User: How does this nanobody sit on its target, a VOC family protein?

Target: MSDEIAYLKNFLQVRLVSDFDKARTYYQDILGFQVDGWGHTERGNNLGFILQQAVKSEDVRPNPKPDKPSEDEQTIGWDSYFYSNFDGVGQLYSEFKSKGAIIAYEPRISPMGNSQWKHFAVKDLDGYVMVFGGSQ

Starting nanobody: QVQLQESGGGLVQAGGSLRLSCAASGSGFRINFMGWYRQAPGKEREFVAGIQRGGTTTYADSVKGRFTISRDNDTVYLQMNSLKPEDTAVYYCAAIVEDSSRGGRADLYWGQGTQVTVSS

Predicted structure:
Amino acid sequence: MSDEIAYLKNFLQVRLVSDFDKARTYYQDILGFQVDGWGHTERGNNLGFILQQAVKSEDVRPNPKPDKPSEDEQTIGWDSYFYSNFDGVGQLYSEFKSKGAIIAYEPRISPMGNSQWKHFAVKDLDGYVMVFGGSQ
Amino acid sequence: QVQLQESGGGLVQAGGSLRLSCAASGSGFRINFMGWYRQAPGKEREFVAGIQRGGTTTYADSVKGRFTISRDNDTVYLQMNSLKPEDTAVYYCAAIVEDSSRGGRADLYWGQGTQVTVSS
């Protein structure tokens, strides 16, 4: 039976970094991503990045973040959001912190409709903010 | 820029001890984290021990109770006691630093590695 309907397999965010070798080892050794020979940087269910060396380091521009955000603005400017299981969020935080990851904010629980979200964030070397969160 | 100088590796009998050190040098930086990783032949590099700027230490489960990380200024030490053949690896010093000239950015530096060999 041939497959006649197109489907997407993976999502890999192309991420412009100022120093490819330093970024690669940070994602691999600190954040636990697997890196292949083509720079694909993945963890879990085929989620991650393709890291690219910026031509100029000033071209590396994480999303702008509000300076003193109101409650509604606290999520603005997140660069990546990874969904995880609720109980696993604390385990990821402990792993990242123990390995020296740059912590943007520590784990907290936020209400979201009829559920609760546990989440924390790290930065990479270029200041990209990556959030890891899970609902219960 | 930051430069990391490792020392203290070598050959030791099982049950023995070694002390590794890693001195960081350079200008215009503040070290947020220093730590040790190791890589055995055919294996991925793995975390061993780390120390935060505030003094908090962390250890991989495989070395807890045998290894002690400590810091004196910009030099970090790893005291390795009760060494086992499975501790044989190249040990790398790592540092994560803020660059005072690049607000909101950081760097990760690695040493060149020092060989630790534990014979049975």
């Amino acid at each position: 039976m041939s497959d006649e309907i197109a489907y997407l397999k993976n999502f890999l965010q192309v991420r412009l970094v100022s120093d490819f070798d330093k970024a690669r080892t940070y994602y691999q050794d600190i954040l636990g991503f697997q890196v292949d020979g083509w720079g694909h940087t993945e963890r879990g269910n085929n989620l991650g990045f393709i890291l690219q060396q910026a031509v100029k380091s000033e071209d590396v521009r994480p999303n702008p973040k509000p300076d003193k955000p109101s409650e509604d603005e606290q999520t603005i400017g997140w660069d990546s959001y990874f969904y995880s299981n609720f109980d696993g969020v604390g385990q990821l935080y402990s792993e990242f912190k123990s390995k020296g990851a740059i912590i943007a904010y520590e784990p907290r629980i936020s209400p979201m409709g009829n559920s609760q979200w546990k989440h924390f964030a790290v930065k990479d070397l270029d200041g990209y903010v990556m959030v890891f969160g899970g609902s219960q | 820029q930051v430069q990391l100088q490792e020392s203290g590796g070598g050959l030791v009998q099982a049950g023995g001890s070694l002390r590794l050190s890693c001195a960081a040098s350079g200008s215009g930086f503040r070290i947020n984290f220093m730590g040790w990783y190791r890589q055995a032949p055919g294996k991925e590099r793995e975390f061993v021990a780390g120390i935060q700027r505030g003094g908090t230490t962390t250890y991989a489960d495989s070395v807890k109770g045998r290894f002690t990380i400590s810091r004196d200024n910009d030099t970090v030490y790893l005291q390795m006691n009760s060494l086992k053949p499975e501790d044989t690896a190249v040990y790398y010093c790592a540092a994560i630093v803020e660059d005072s000239s690049r607000g909101g950015r950081a760097d990760l530096y690695w040493g060149q590695g020092t060989q630790v060999t534990v014979s049975s």

Expert: Numbering each chain sequentially, its framework residues Tyr37, Arg45, Phe47 and Trp110 lie against the target's helices, with Arg45 salt-bridged to target Asp29. CDR1 and CDR2 meet target residues 97 to 100, while CDR3 forms salt bridges from Arg105 to target Asp126 and from Asp107 to target Lys22. All structures and binding effects here are computed, not measured. Each mutant is compared with the reference, the best design so far.

User: What do the CDR3 edits G104K and L108P do?

Expert: Gly104 grazes target Gly127, and Leu108 rests against target Thr25, Tyr26 and Leu125. The mutant ranks far worse, with no reliable placement. Proline may distort the loop, but either edit could be responsible.

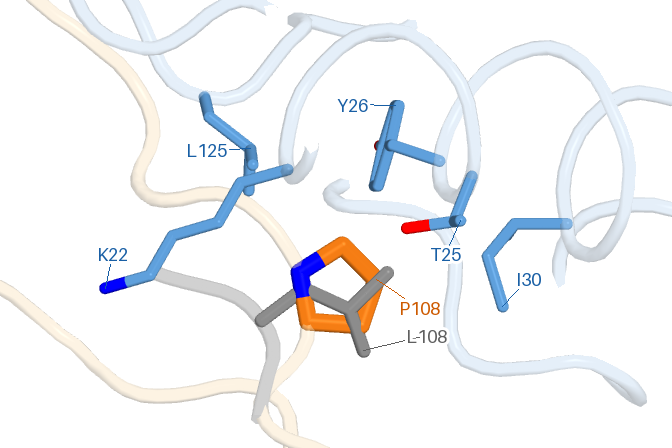
L108P overlaid on the reference pose near target Thr25, Tyr26 and Leu125, with the old side chain gray, the new orange and target residues blue. Here and below, any dashes link polar atoms that lie close in one sampled model; the text follows the consensus of the predictions, so the two can differ.

User: How about F33I with Y109V?

Expert: Phe33 in CDR1 covers target Lys99 and Gly100, while Tyr109 in CDR3 brushes target Lys22. This is a large predicted loss, and the pose becomes uncertain. Losing either ring could be the cause.

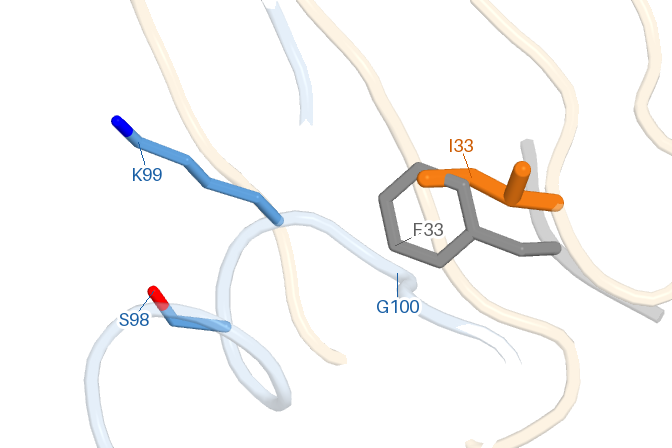
F33I beside target Ser98, Lys99 and Gly100.

User: And I96F with G104I?

Expert: Ile96 in CDR3 touches target Gly100 and Ile102, and Gly104 skims target Gly127. The pair ranks far worse and has no dependable pose. Both edits add bulk, so crowding is plausible.

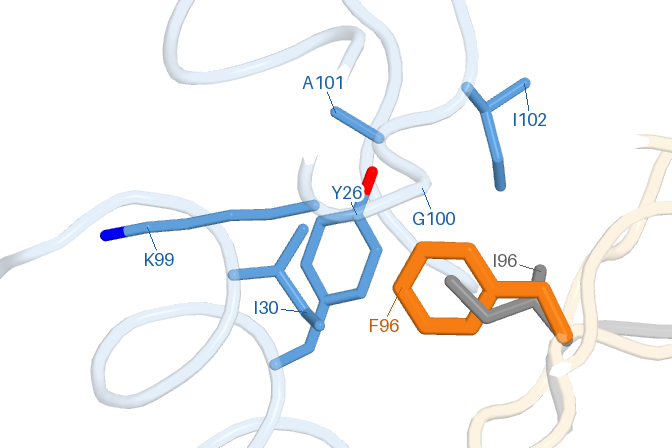
I96F overlaid on the reference pose near target Gly100 and Ile102.

User: What about T58V with G104Q?

Expert: Thr58 in CDR2 touches target Ser98 and hydrogen-bonds to its backbone, whereas Gly104 makes only its glancing contact. The predicted loss is large, with no convincing placement. Valine lacks threonine's hydroxyl, though replacing the flexible glycine may also matter.

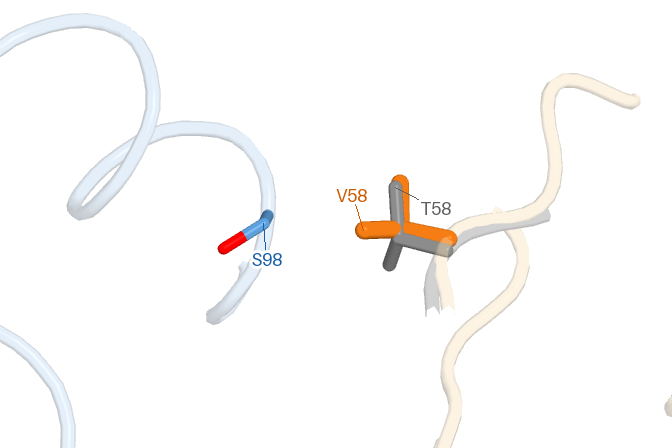
T58V beside target Ser98.

User: What does F33L do alone?

Expert: It replaces the ring lying over target Lys99 and Gly100. The mutant ranks far worse and finds no trustworthy pose. Leucine is hydrophobic too, so a flat aromatic face probably matters here.

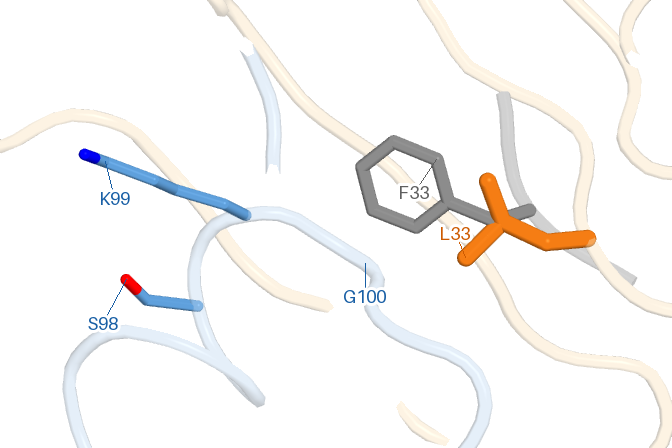
F33L beside target Ser98, Lys99 and Gly100.

User: And N32Y?

Expert: Asn32 in CDR1 has no lasting contact with the target. This mutant ranks better and becomes the reference. Tyr32 lies against target Ile102 and hydrogen-bonds to the backbone of target Ala101 and Ile103, while the binder's Leu108 gains contact with target Ile30. Tyrosine's reach, ring and hydroxyl seem to suit a loop offering both hydrophobic surface and exposed backbone.

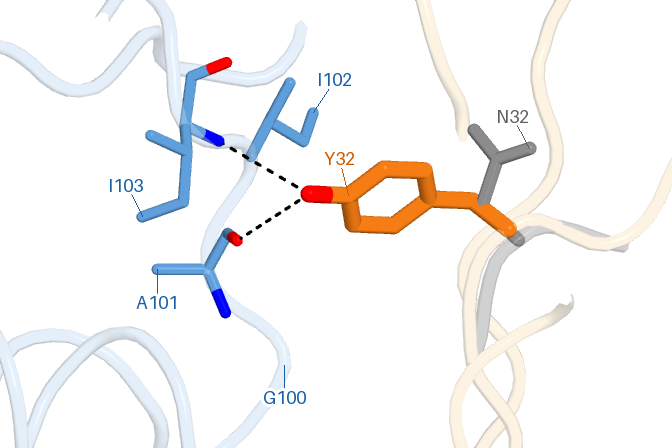
N32Y beside target Ala101, Ile102 and Ile103.

User: How does T58W fare?

Expert: Thr58 supplies the hydrogen bond to target Ser98's backbone. The edit brings a large predicted loss. Trp58 touches target Lys97 and Ser98 without that bond, and the binder's Tyr37 and Trp110 lose their packing against target Asp29 and Thr25, respectively. The bulky ring may shift the framework.

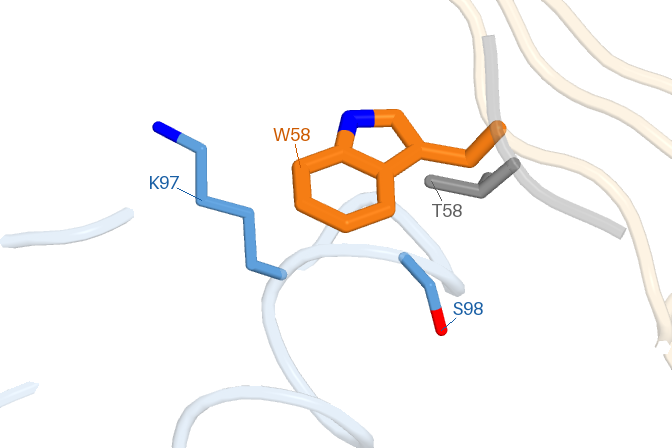
T58W beside target Lys97 and Ser98.

User: What about F33Y with R105K?

Expert: Phe33 covers target Lys99 and Gly100. Arg105 pairs with target Asp126 and hydrogen-bonds to its backbone and that of target Val60. The mutant ranks about level, so the reference stays. Tyr33 keeps the ring's contacts and adds packing and a hydrogen bond to target Ser98's backbone. Lys105 still touches Asp126 but loses the polar bonds, and the binder's Ile96 and Leu108 lose target Ile30. These changes may offset each other.

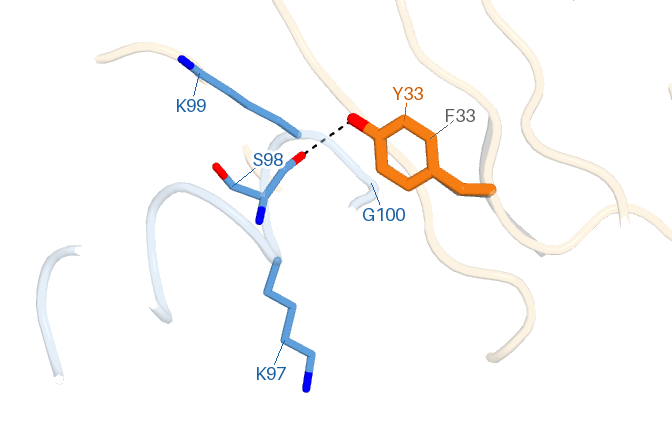
F33Y beside target Ser98, Lys99 and Gly100.

User: And T58V with G104N?

Expert: Thr58 bonds to target Ser98, and Gly104 now skims target Lys123, Asp126 and Gly127. Together the edits rank far worse. Asn104 hydrogen-bonds to Lys123, while Val58 touches Ser98 without bonding. The missing hydroxyl or a stiffer CDR3 could outweigh the new bond.

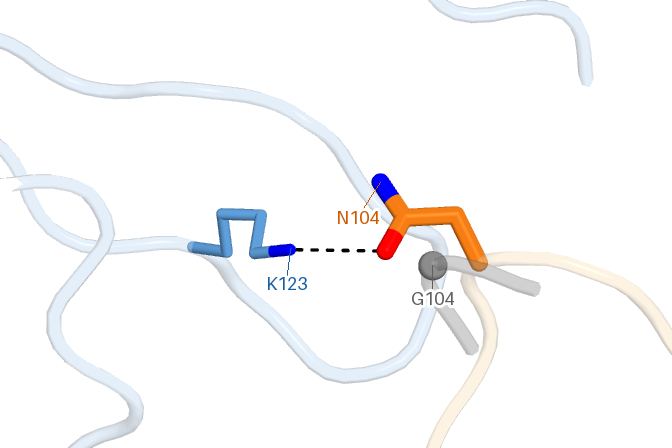
G104N beside target Lys123.

User: What happens with L108H?

Expert: Leu108 nestles among target Thr25, Tyr26, Ile30 and Leu125. A large predicted loss follows, leaving the pose unresolved. A polar ring probably fits this mostly hydrophobic patch poorly.

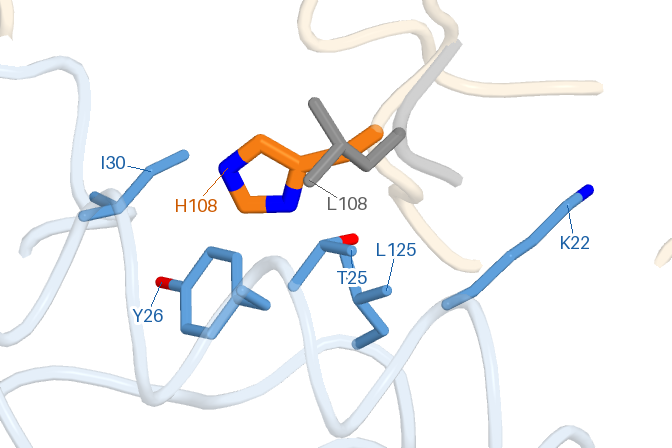
L108H overlaid on the reference pose near target Tyr26, Ile30 and Leu125.

User: How about G104L with L108P?

Expert: Gly104 lightly contacts target Lys123, Asp126 and Gly127, and Leu108 fills the patch around target Tyr26. This mutant ranks far worse, without a credible pose. Proline would cover less of that patch, though Leu104 may share the blame.

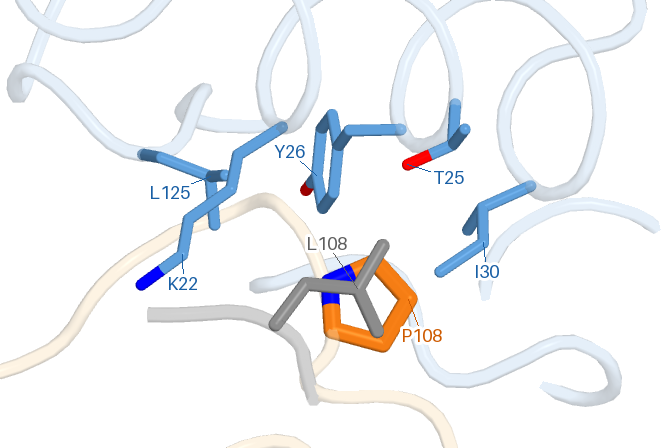
L108P overlaid on the reference pose near target Tyr26, Ile30 and Leu125.

User: And I96N?

Expert: In this reference, Ile96 sits against target Tyr26, Ile30 and Ile102. The result is a large predicted loss with no settled placement. Burying a polar amide among those hydrophobic side chains is likely costly.

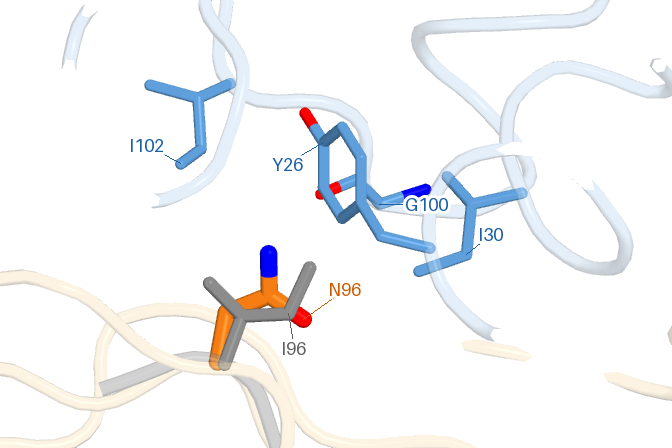
I96N overlaid on the reference pose near target Tyr26, Ile30 and Ile102.

User: What do Y32D and T56S do?

Expert: Tyr32 engages target Ala101 through Ile103, while Thr56 in CDR2 makes no consistent contact. The pair ranks far worse, and its pose is unreliable. Trading the ring for a charge near target Ile102 is the likelier cause, but neither edit is isolated.

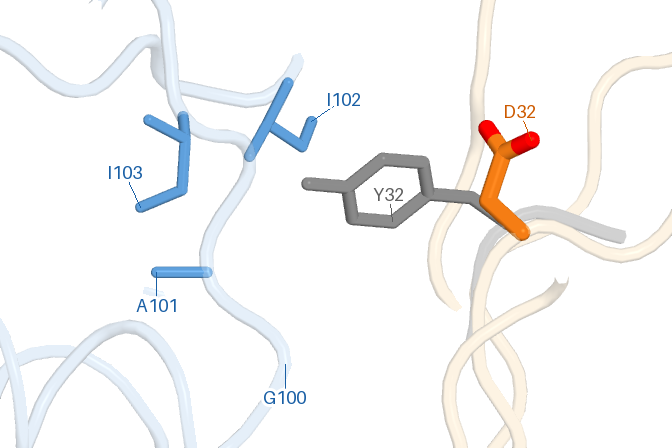
Y32D overlaid on the reference pose near target Ala101, Ile102 and Ile103.

User: What about F33L with Tyr32 present?

Expert: Phe33 still lies over target Lys99 and Gly100. Again the predicted loss is large and no clear pose emerges. The neighboring tyrosine apparently cannot substitute for this ring.

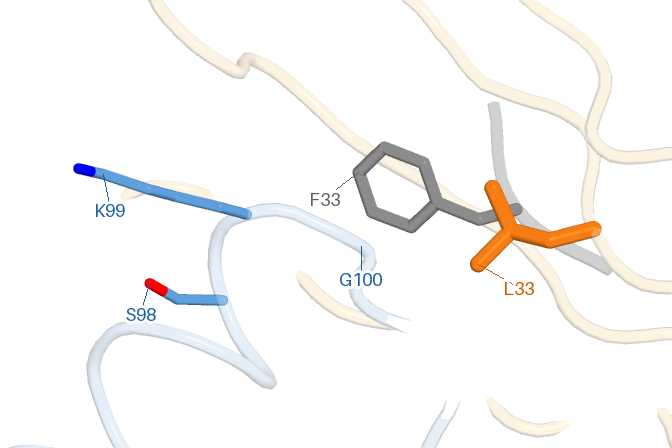
F33L beside target Ser98, Lys99 and Gly100.

User: And L108D?

Expert: Leu108 contacts target Thr25, Tyr26, Ile30 and Leu125. With aspartate, the design ranks far worse and cannot be placed reliably. Burying a charge there is probably unfavorable, consistent with the histidine result.

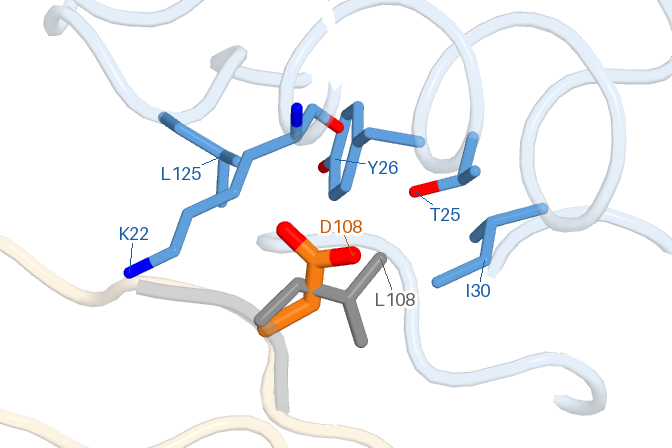
L108D overlaid on the reference pose near target Tyr26, Ile30 and Leu125.

User: How does I96N fare with R105Y?

Expert: Ile96 meets target Tyr26, Ile30 and Ile102, and Arg105 bonds to target Val60 and Asp126. The predicted loss is large, with the placement in doubt. Tyrosine cannot form the salt bridge, but I96N alone does similar damage, so R105Y's effect is unknown.

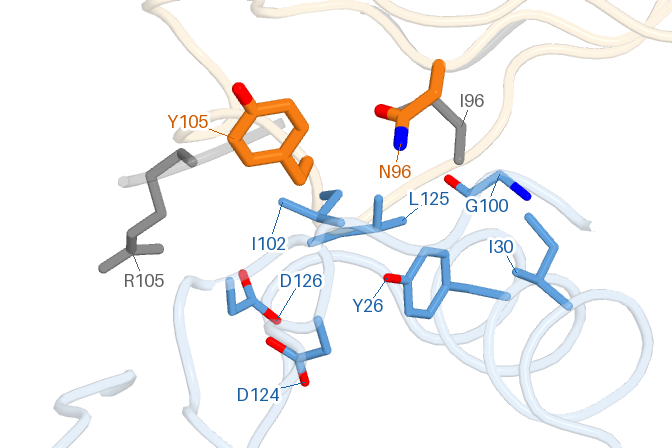
R105Y and I96N overlaid on the reference pose near target Tyr26, Ile30, Ile102 and Asp126.

User: What about T58S with A106Y?

Expert: Thr58 bonds to target Ser98, and Ala106 in CDR3 shares a backbone-to-backbone hydrogen bond with target Leu125. This is a predicted gain, and the mutant becomes the reference. Ser58 and Tyr106 keep those bonds, and the new ring settles against target Ile102 and Leu125, although the binder's Tyr32 loses its bond to target Ala101. The extra hydrophobic contact plausibly helps, but the edits are not tested separately.

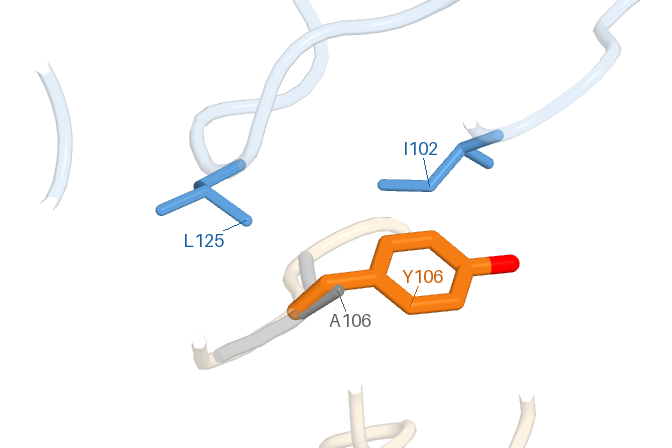
A106Y beside target Ile102 and Leu125.

User: Which design is best overall?

Expert: The one carrying N32Y, T58S and A106Y, which ranks far better than the start and has a confidently predicted interface.

Final nanobody: QVQLQESGGGLVQAGGSLRLSCAASGSGFRIYFMGWYRQAPGKEREFVAGIQRGGTTSYADSVKGRFTISRDNDTVYLQMNSLKPEDTAVYYCAAIVEDSSRGGRYDLYWGQGTQVTVSS

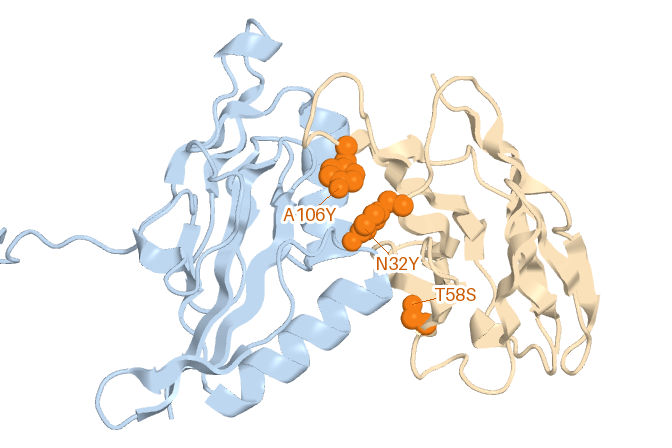
The final complex, with the target pale blue, the binder pale orange and the changed side chains as orange spheres.

User: What does this target want from a binder?

Expert: The predictions favor covering its hydrophobic surface at Tyr26, Ile30, Ile102 and Leu125 with the binder's Ile96, Leu108 and Tyr32, and probably Tyr106. They also favor an aromatic ring at binder position 33, over target Lys99 and Gly100, and a small hydroxyl-bearing side chain at 58 for target Ser98's backbone. The best design retains its framework contacts and the salt bridges from Arg45, Arg105 and Asp107, though none is tested alone.

The predictions argue against polar or charged side chains at binder positions 96 and 108, aliphatic ones at 33, and bulk at 58. Keeping Gly104 is prudent, since every mutant replacing it ranks far worse, although each also carries another edit.